# Nanobody variants against a Bacillales helix-turn-helix protein

A phenylalanine on one of the target's helices stands out in this binding site, with a tyrosine, a leucine and an isoleucine from the starting nanobody (VHH) gathered around it. The target is an HTH cro/C1-type domain-containing protein from Bacillales. All structures and binding effects described here come from computation, and none is an experimental measurement.

Target sequence: MENMQLAQRIRAFRKLKGFTQQELAEKSGVSLALLGAVERGNRRADEQMLTKIAQCLGISLAELKSDL

Starting nanobody sequence: QVQLQESGGGLVQPGGSLRLSCAASGFTLRRYGMSWVRQAPGEGREWVSYITGSLGYTYYADSVKGRFTIARDNVKNTLYLLMDSLKSDDTAVYYCARLNFRGSSDTIIGLLGVWGQGTQVTVSS

Co-folded model of the target and the binder:
Amino acid sequence: MENMQLAQRIRAFRKLKGFTQQELAEKSGVSLALLGAVERGNRRADEQMLTKIAQCLGISLAELKSDL
Amino acid sequence: QVQLQESGGGLVQPGGSLRLSCAASGFTLRRYGMSWVRQAPGEGREWVSYITGSLGYTYYADSVKGRFTIARDNVKNTLYLLMDSLKSDDTAVYYCARLNFRGSSDTIIGLLGVWGQGTQVTVSS
């Protein structure tokens, strides 16, 4: 359940920033294969990965995770 | 309880300016991502601008970039859209909306869950 919600939120904010998956992967230091799997809901993202992604997207980790 | 109320719309001439306000009640504005979205007659909803929670980074649709500014006043718990150099294409009902805490969508509009009633902006010579 959380995997797909998180996947969709990452895509939404990535599109907002104007990044392709490849660009986000390069800038965040996350492999393209792993980012792709996370964005499809096929892998869980750990907190380290989410922190890197959030930093690249210019949002807080809480905002990315809906952790309020 | 949780409510958003827009104001500040009206009729303006091309090239004019308006400031839209969105008063939030029942929650702390700065804790959530907030957005302006507009809908022209007979059209779908068009995302206009977004401001992130806490850090306050701002994003704009290409159609308004350089002309519109999203801002918030955390003391007054109010979101603003400052619109300059208005064009007839900007005619629409403007809504403010809050990021849905439990939202699941791959678009920003789909992540929004609390909506105001809208304020009409009409740009006409």
């Amino acid at each position: 359940m959380e995997n797909m919600q998180l996947a969709q939120r990452i895509r939404a904010f990535r599109k907002l920033k104007g990044f392709t998956q490849q660009e986000l992967a390069e800038k965040s230091g996350v492999s393209l294969a792993l980012l792709g799997a996370v964005e499809r809901g096929n892998r869980r993202a750990d907190e380290q990965m989410l922190t890197k992604i959030a930093q690249c997207l210019g949002i807080s980790l809480a905002e990315l995770k809906s952790d309020l | 309880q949780v409510q958003l109320q827009e104001s500040g719309g009206g009729l303006v001439q091309p090239g004019g300016s308006l400031r839209l306000s969105c008063a939030a009640s029942g929650f702390t504005l700065r804790r959530y991502g907030m957005s302006w979205v507009r809908q022209a007659p007979g059209e779908g909803r068009e995302w206009v601008s977004y401001i992130t929670g806490s850090l306050g980074y701002t994003y704009y649709a290409d159609s308004v970039k350089g002309r519109f500014t999203i801002a918030r006043d955390n003391v007054k718990n109010t979101l603003y859209l400052l619109m300059d150099s208005l064009k007839s294409d900007d005619t629409a009902v403007y809504y403010c909306a809050r990021l849905n805490f439990r939202g699941s969508s791959d678009t920003i509009i789909g992540l929004l869950g609390v909506w105001g009633q809208g304020t009409q902006v009409t740009v006409s010579s």

Residues are numbered sequentially along each chain, without an antibody numbering scheme. The binder's CDR3 runs along the target helix that includes Gln5, Phe13 and Leu16, and also reaches the target's C-terminal tail. CDR2 lies against the target loop from Gly58 to Ser60 and the nearby helical residue Glu63. Each candidate is made from, and compared with, the best design so far, called the baseline.

## The Gly58 loop and the Gln5 end of the helix

Tyr57Asn, in the binder's CDR2, is predicted to boost binding. The tyrosine rests against target Gly58, whereas the asparagine forms a hydrogen bond to that residue's backbone. Glycine offers little surface to an aromatic ring but leaves its main chain accessible, so a short amide is plausibly the better partner. This candidate becomes the baseline.

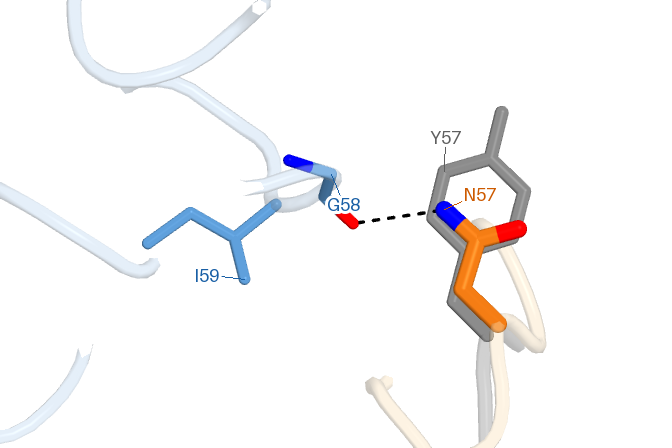
Tyr57Asn beside target Gly58 and Ile59, with the old side chain in gray, the new one in orange and the target's residues in blue. Here and below, any dashes link polar atoms that lie close in one sampled model; only those that persist from model to model count as bonds in the text.

Ser104Ala, in CDR3, underperforms in silico. Both side chains lie against target Gln5, but only serine has the hydroxyl that hydrogen-bonds to target Gln8. Losing that bond may account for the drop in this background, and the baseline is unchanged.

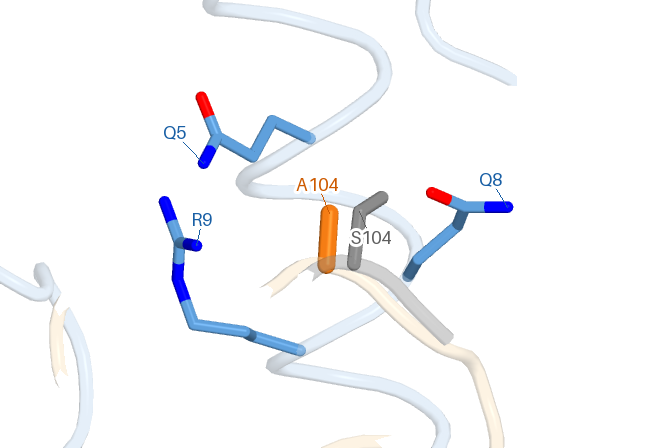
Ser104Ala with target Gln5, Gln8 and Arg9.

For Thr52Ser/Ser104Ala, the predicted effect is positive. Binder Thr52 sits against target Ile59, while the smaller serine only grazes Gly58, Ile59 and Glu63. Ala104 again keeps the contact with target Gln5 and gives up the bond to Gln8. Elsewhere, binder Asn100 gains a backbone hydrogen bond to target Arg9, and binder Leu111 comes to rest on target Ala12.

Since Ser104Ala alone is unfavorable, the gain appears to come from Thr52Ser, at least in this pairing. Removing threonine's methyl group may let the nanobody settle into a better position. Both mutations are carried forward.

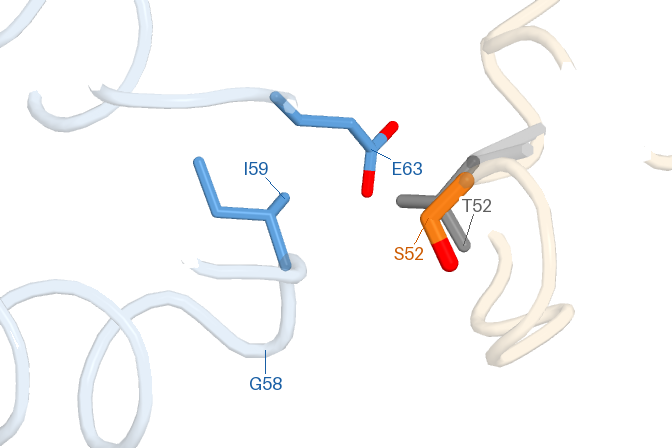
Thr52Ser with target Gly58, Ile59 and Glu63.

## CDR3 beside Ala12 and Arg9

Thr107Phe is expected to hurt binding severely. The binder's threonine makes only glancing contact with target Ala12, and with phenylalanine in its place the complex cannot be modelled reliably. A light contact does not imply spare room, and the ring may be too large to fit beside the helix. Thr107 stays.

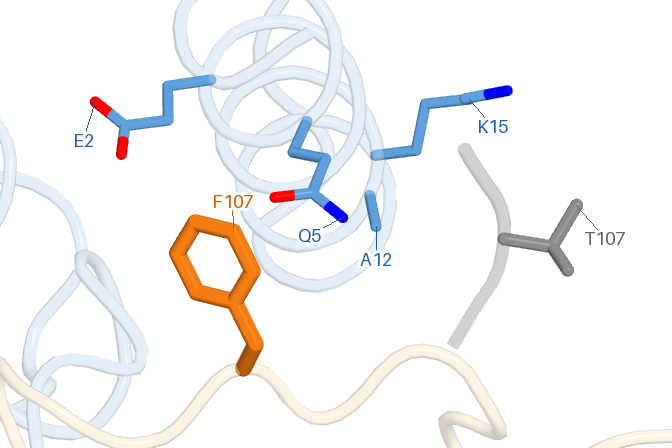
Thr107Phe laid onto the baseline's pose, with target Glu2, Gln5, Ala12 and Lys15.

Gly103Arg leaves predicted binding about the same. Either binder residue makes a backbone hydrogen bond to target Arg9, and the long arginine side chain adds no new contact. An interaction made through the main chain could explain why such different residues perform alike. The baseline keeps glycine.

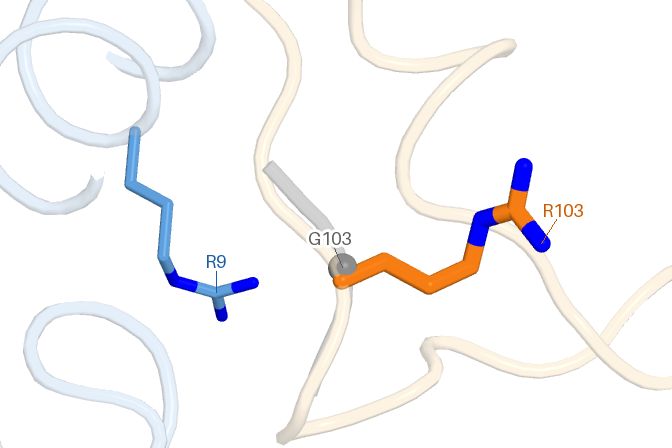
Gly103Arg next to target Arg9.

## CDR2 along Gly58 and Ile59

Ser52Lys is predicted to diminish binding sharply. The binder's serine lightly brushes target Gly58, Ile59 and Glu63, while the lysine variant has no dependable bound arrangement. Although a positive charge might seem a natural partner for Glu63, the result suggests that space matters more here, consistent with the earlier preference for serine over threonine. Ser52 is retained.

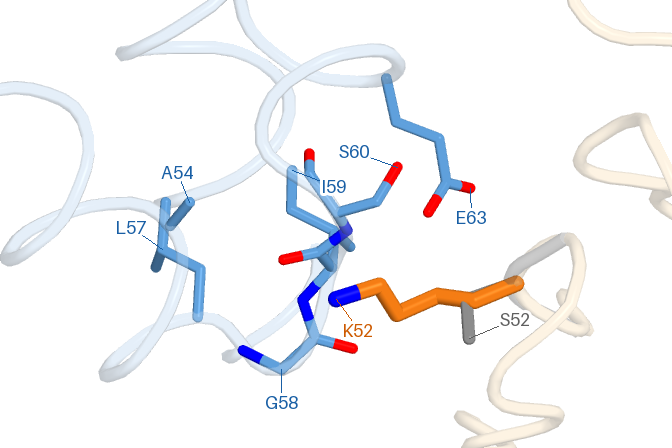
Ser52Lys superimposed on the baseline's pose, with target Ala54, Leu57, Gly58, Ile59, Ser60 and Glu63.

Asn57Lys underperforms by a wide margin in silico. The lysine still touches target Gly58, but the asparagine's hydrogen bond to that backbone is gone. Tyrosine and lysine both make contact without the bond and both fare worse than asparagine, which points to the bond as the useful feature. The binder keeps Asn57.

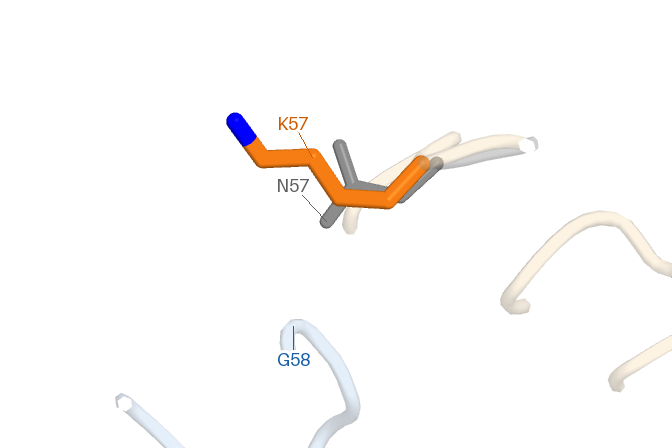
Asn57Lys against target Gly58.

The predicted effect of Ser52Arg/Leu55Asn is strongly negative. In the baseline, binder Leu55 makes a hydrophobic contact with target Ile59, and Ser52 skims the same loop. The double mutant cannot be placed on the target with confidence. Crowding by arginine would fit the lysine result at position 52, but replacing leucine with a polar residue could also contribute, and this candidate does not separate the two. Neither mutation is kept.

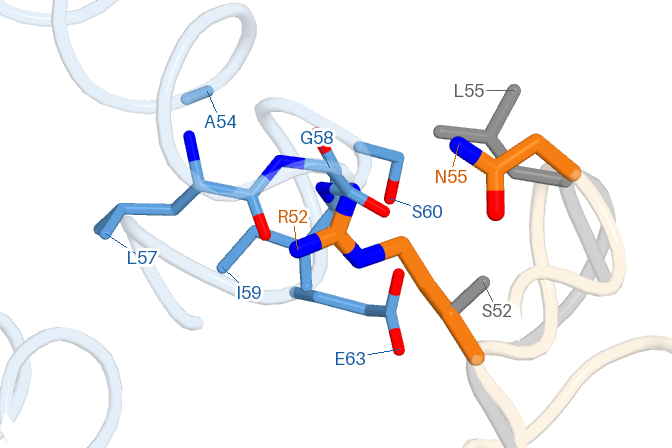
Ser52Arg/Leu55Asn overlaid on the baseline's pose, with target Ala54, Leu57, Gly58, Ile59, Ser60 and Glu63.

## The Phe13 patch and neighboring binder loops

Tyr50Phe, in CDR2, is expected to hurt binding. The tyrosine ring lies on target Phe13 and Leu16 while its hydroxyl hydrogen-bonds to target Glu63. Phenylalanine preserves the ring contacts but cannot make the bond. Binder Leu99 also loses contact with target Glu63, as does binder Leu111 with target Arg9. The hydroxyl therefore seems to help seat the wider interface, and Tyr50 remains.

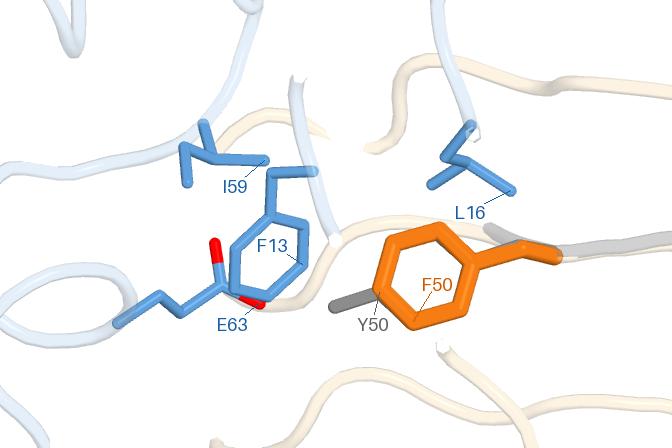
Tyr50Phe with target Phe13, Leu16, Ile59 and Glu63.

Tyr50Met is predicted to diminish binding greatly. Where tyrosine links target Phe13 and Leu16 with Glu63, the methionine variant yields no trustworthy model of the complex. Methionine is hydrophobic but flexible, and it lacks both the ring and the hydroxyl. That it fares worse than phenylalanine suggests the ring has value of its own. The candidate is set aside.

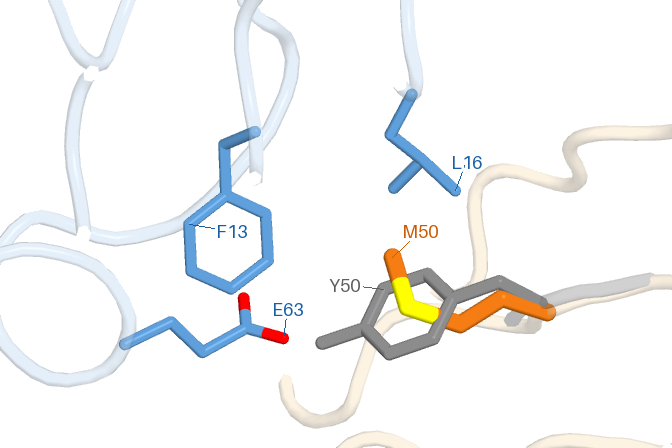
Tyr50Met placed on the baseline's pose, with target Phe13, Leu16 and Glu63.

Ser54Glu, also in CDR2, outperforms the baseline in silico. Neither the serine nor the glutamate has a persistent contact with the target, so the contacts do not explain the improvement. Glu54 joins the baseline.

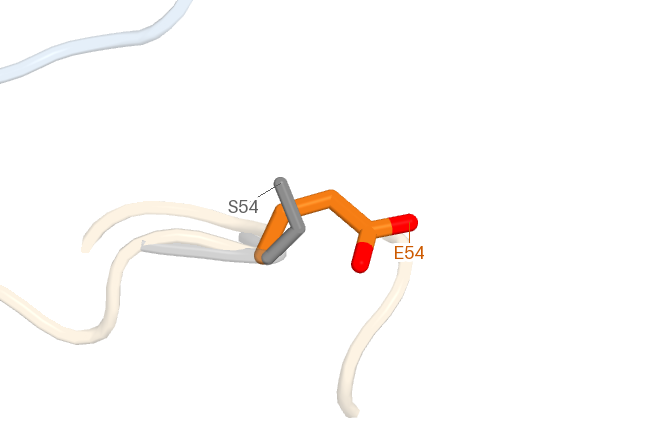
Ser54Glu, with no target residue near enough to be drawn.

With Ser52Arg/Ser105Asp, the predicted effect is large and negative. In the current baseline, binder Ser52 rests against target Ile59, and Ser105 in CDR3 makes faint contact with target Gln8, Arg9 and Ala12. No reliable binding mode emerges for the mutant. Every candidate with a long, basic residue at position 52 has behaved this way, which makes arginine a likely cause, though the effect of aspartate alone is unknown. Both serines stay.

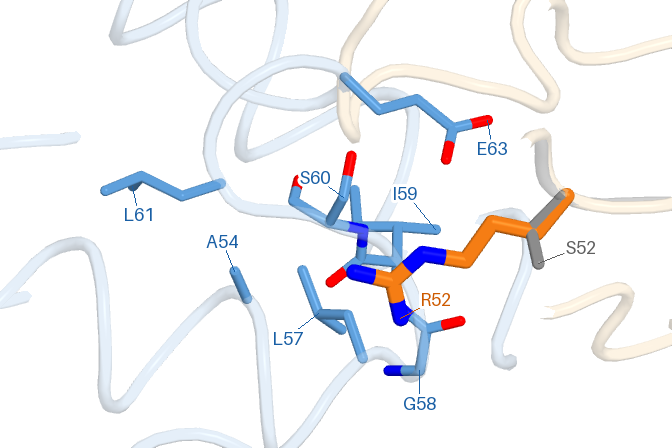
Ser52Arg laid onto the baseline's pose, with target Ala54, Leu57 through Leu61, and Glu63.

Tyr50Ile is expected to hurt binding substantially. The baseline's tyrosine engages target Phe13, Leu16 and Glu63, whereas the position of the isoleucine variant on the target is too uncertain to assign contacts. A short, branched side chain probably cannot cover the surface as a flat ring does, and it offers no hydrogen bond to Glu63. As with methionine, hydrophobicity alone appears insufficient, and the tyrosine is kept.

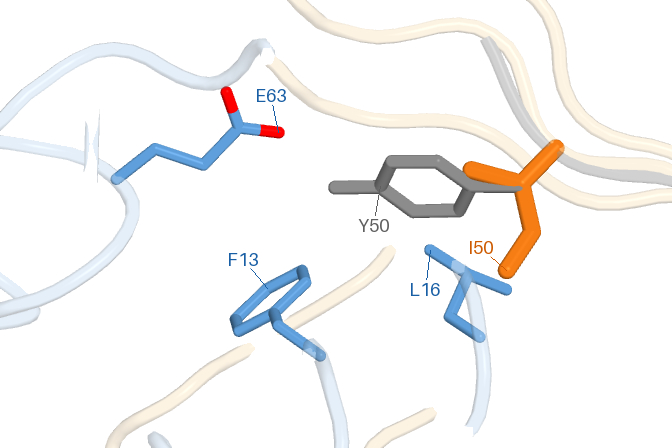
Tyr50Ile superimposed on the baseline's pose, with target Phe13, Leu16 and Glu63.

## CDR3 at Gln5 and the C-terminal tail

Ala104Val is essentially neutral in silico. Valine lies against target Gln5 just as alanine does, and its extra bulk finds no new partner. Binder Ser52 gains a hydrogen bond to the backbone of target Gly58, but this brings no clear predicted benefit. Ala104 remains in the baseline.

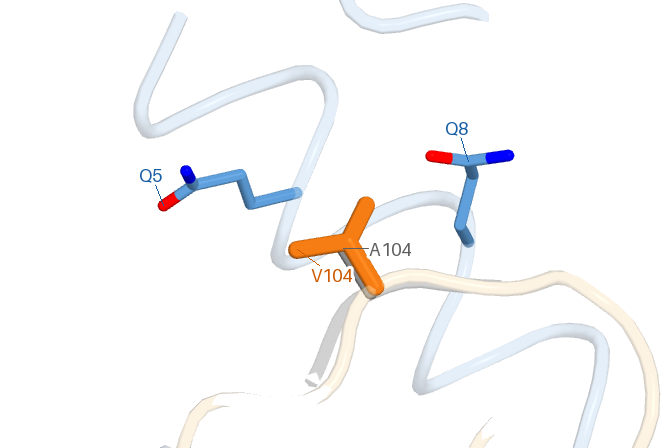
Ala104Val with target Gln5 and Gln8.

Phe101Tyr is predicted to boost binding. The binder's phenylalanine contacts target Leu68 and makes a backbone hydrogen bond to Ser66. Tyrosine preserves both interactions and also lies against target Ala62 and Glu63. The hydroxyl makes no identified hydrogen bond, so the benefit may come from broader contact, with a polar ring tip suiting a partly polar surface. The mutation is carried forward.

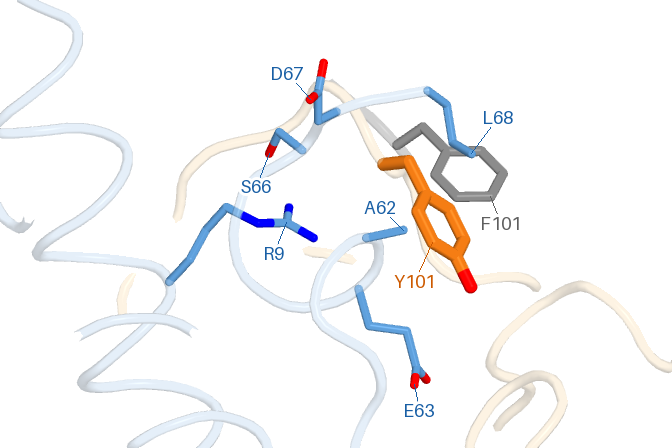
Phe101Tyr with target Arg9, Ala62, Glu63, Ser66, Asp67 and Leu68.

Ala104Ser, a return to the starting residue, makes no appreciable difference to predicted binding. Serine maintains the contact with target Gln5 and restores the hydrogen bond to Gln8. Serine's earlier advantage over alanine does not reappear, so the value of that bond seems to depend on the rest of the interface. The baseline keeps alanine.

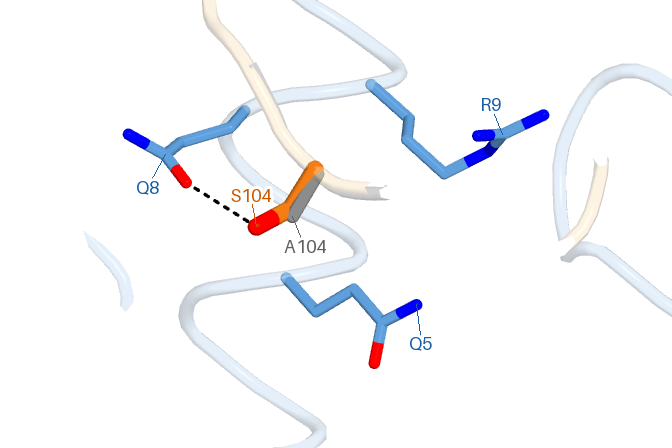
Ala104Ser with target Gln5, Gln8 and Arg9.

## The complete interface

The best design of the series is Thr52Ser/Ser54Glu/Tyr57Asn/Phe101Tyr/Ser104Ala. It far outperforms the starting nanobody in silico, and its interface is modelled with confidence.

Final nanobody sequence: QVQLQESGGGLVQPGGSLRLSCAASGFTLRRYGMSWVRQAPGEGREWVSYISGELGNTYYADSVKGRFTIARDNVKNTLYLLMDSLKSDDTAVYYCARLNYRGASDTIIGLLGVWGQGTQVTVSS

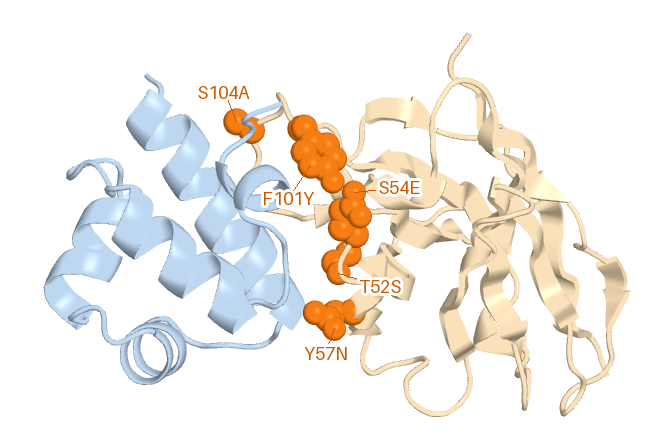
The whole final complex, with the target in pale blue, the binder in pale orange and the side chains that differ from the start as orange spheres.

## What the target asks of a binder

The predictions favor a binder that covers the hydrophobic patch at target Phe13 and Leu16 while hydrogen-bonding to Glu63. Tyrosine at binder position 50 does both, and it is preferred over phenylalanine and strongly preferred over methionine or isoleucine. Binder Trp47, Tyr59, Leu99, Ile108 and Leu111 complete the modelled cover, and Gly53, Asn100 and Asp106 add backbone hydrogen bonds, although no candidate tests these positions.

Along the target's Gly58 loop, the models favor small polar side chains: serine at binder position 52, and at 57 an asparagine that can bond to the target backbone. Toward the target's C-terminus, they prefer tyrosine at binder position 101, spanning target Ala62, Glu63 and Leu68. Glutamate is favored at binder position 54 for reasons the contacts do not reveal. Position 103 accepts glycine or arginine, and in the later baselines position 104 accepts alanine, serine or valine.

The changes that the predictions most disfavor are loss of the ring at binder position 50, a long basic side chain at 52, lysine at 57 and phenylalanine at 107. Positions 52 and 107 suggest a shared caution: a residue that touches this target only lightly may still have little room to grow.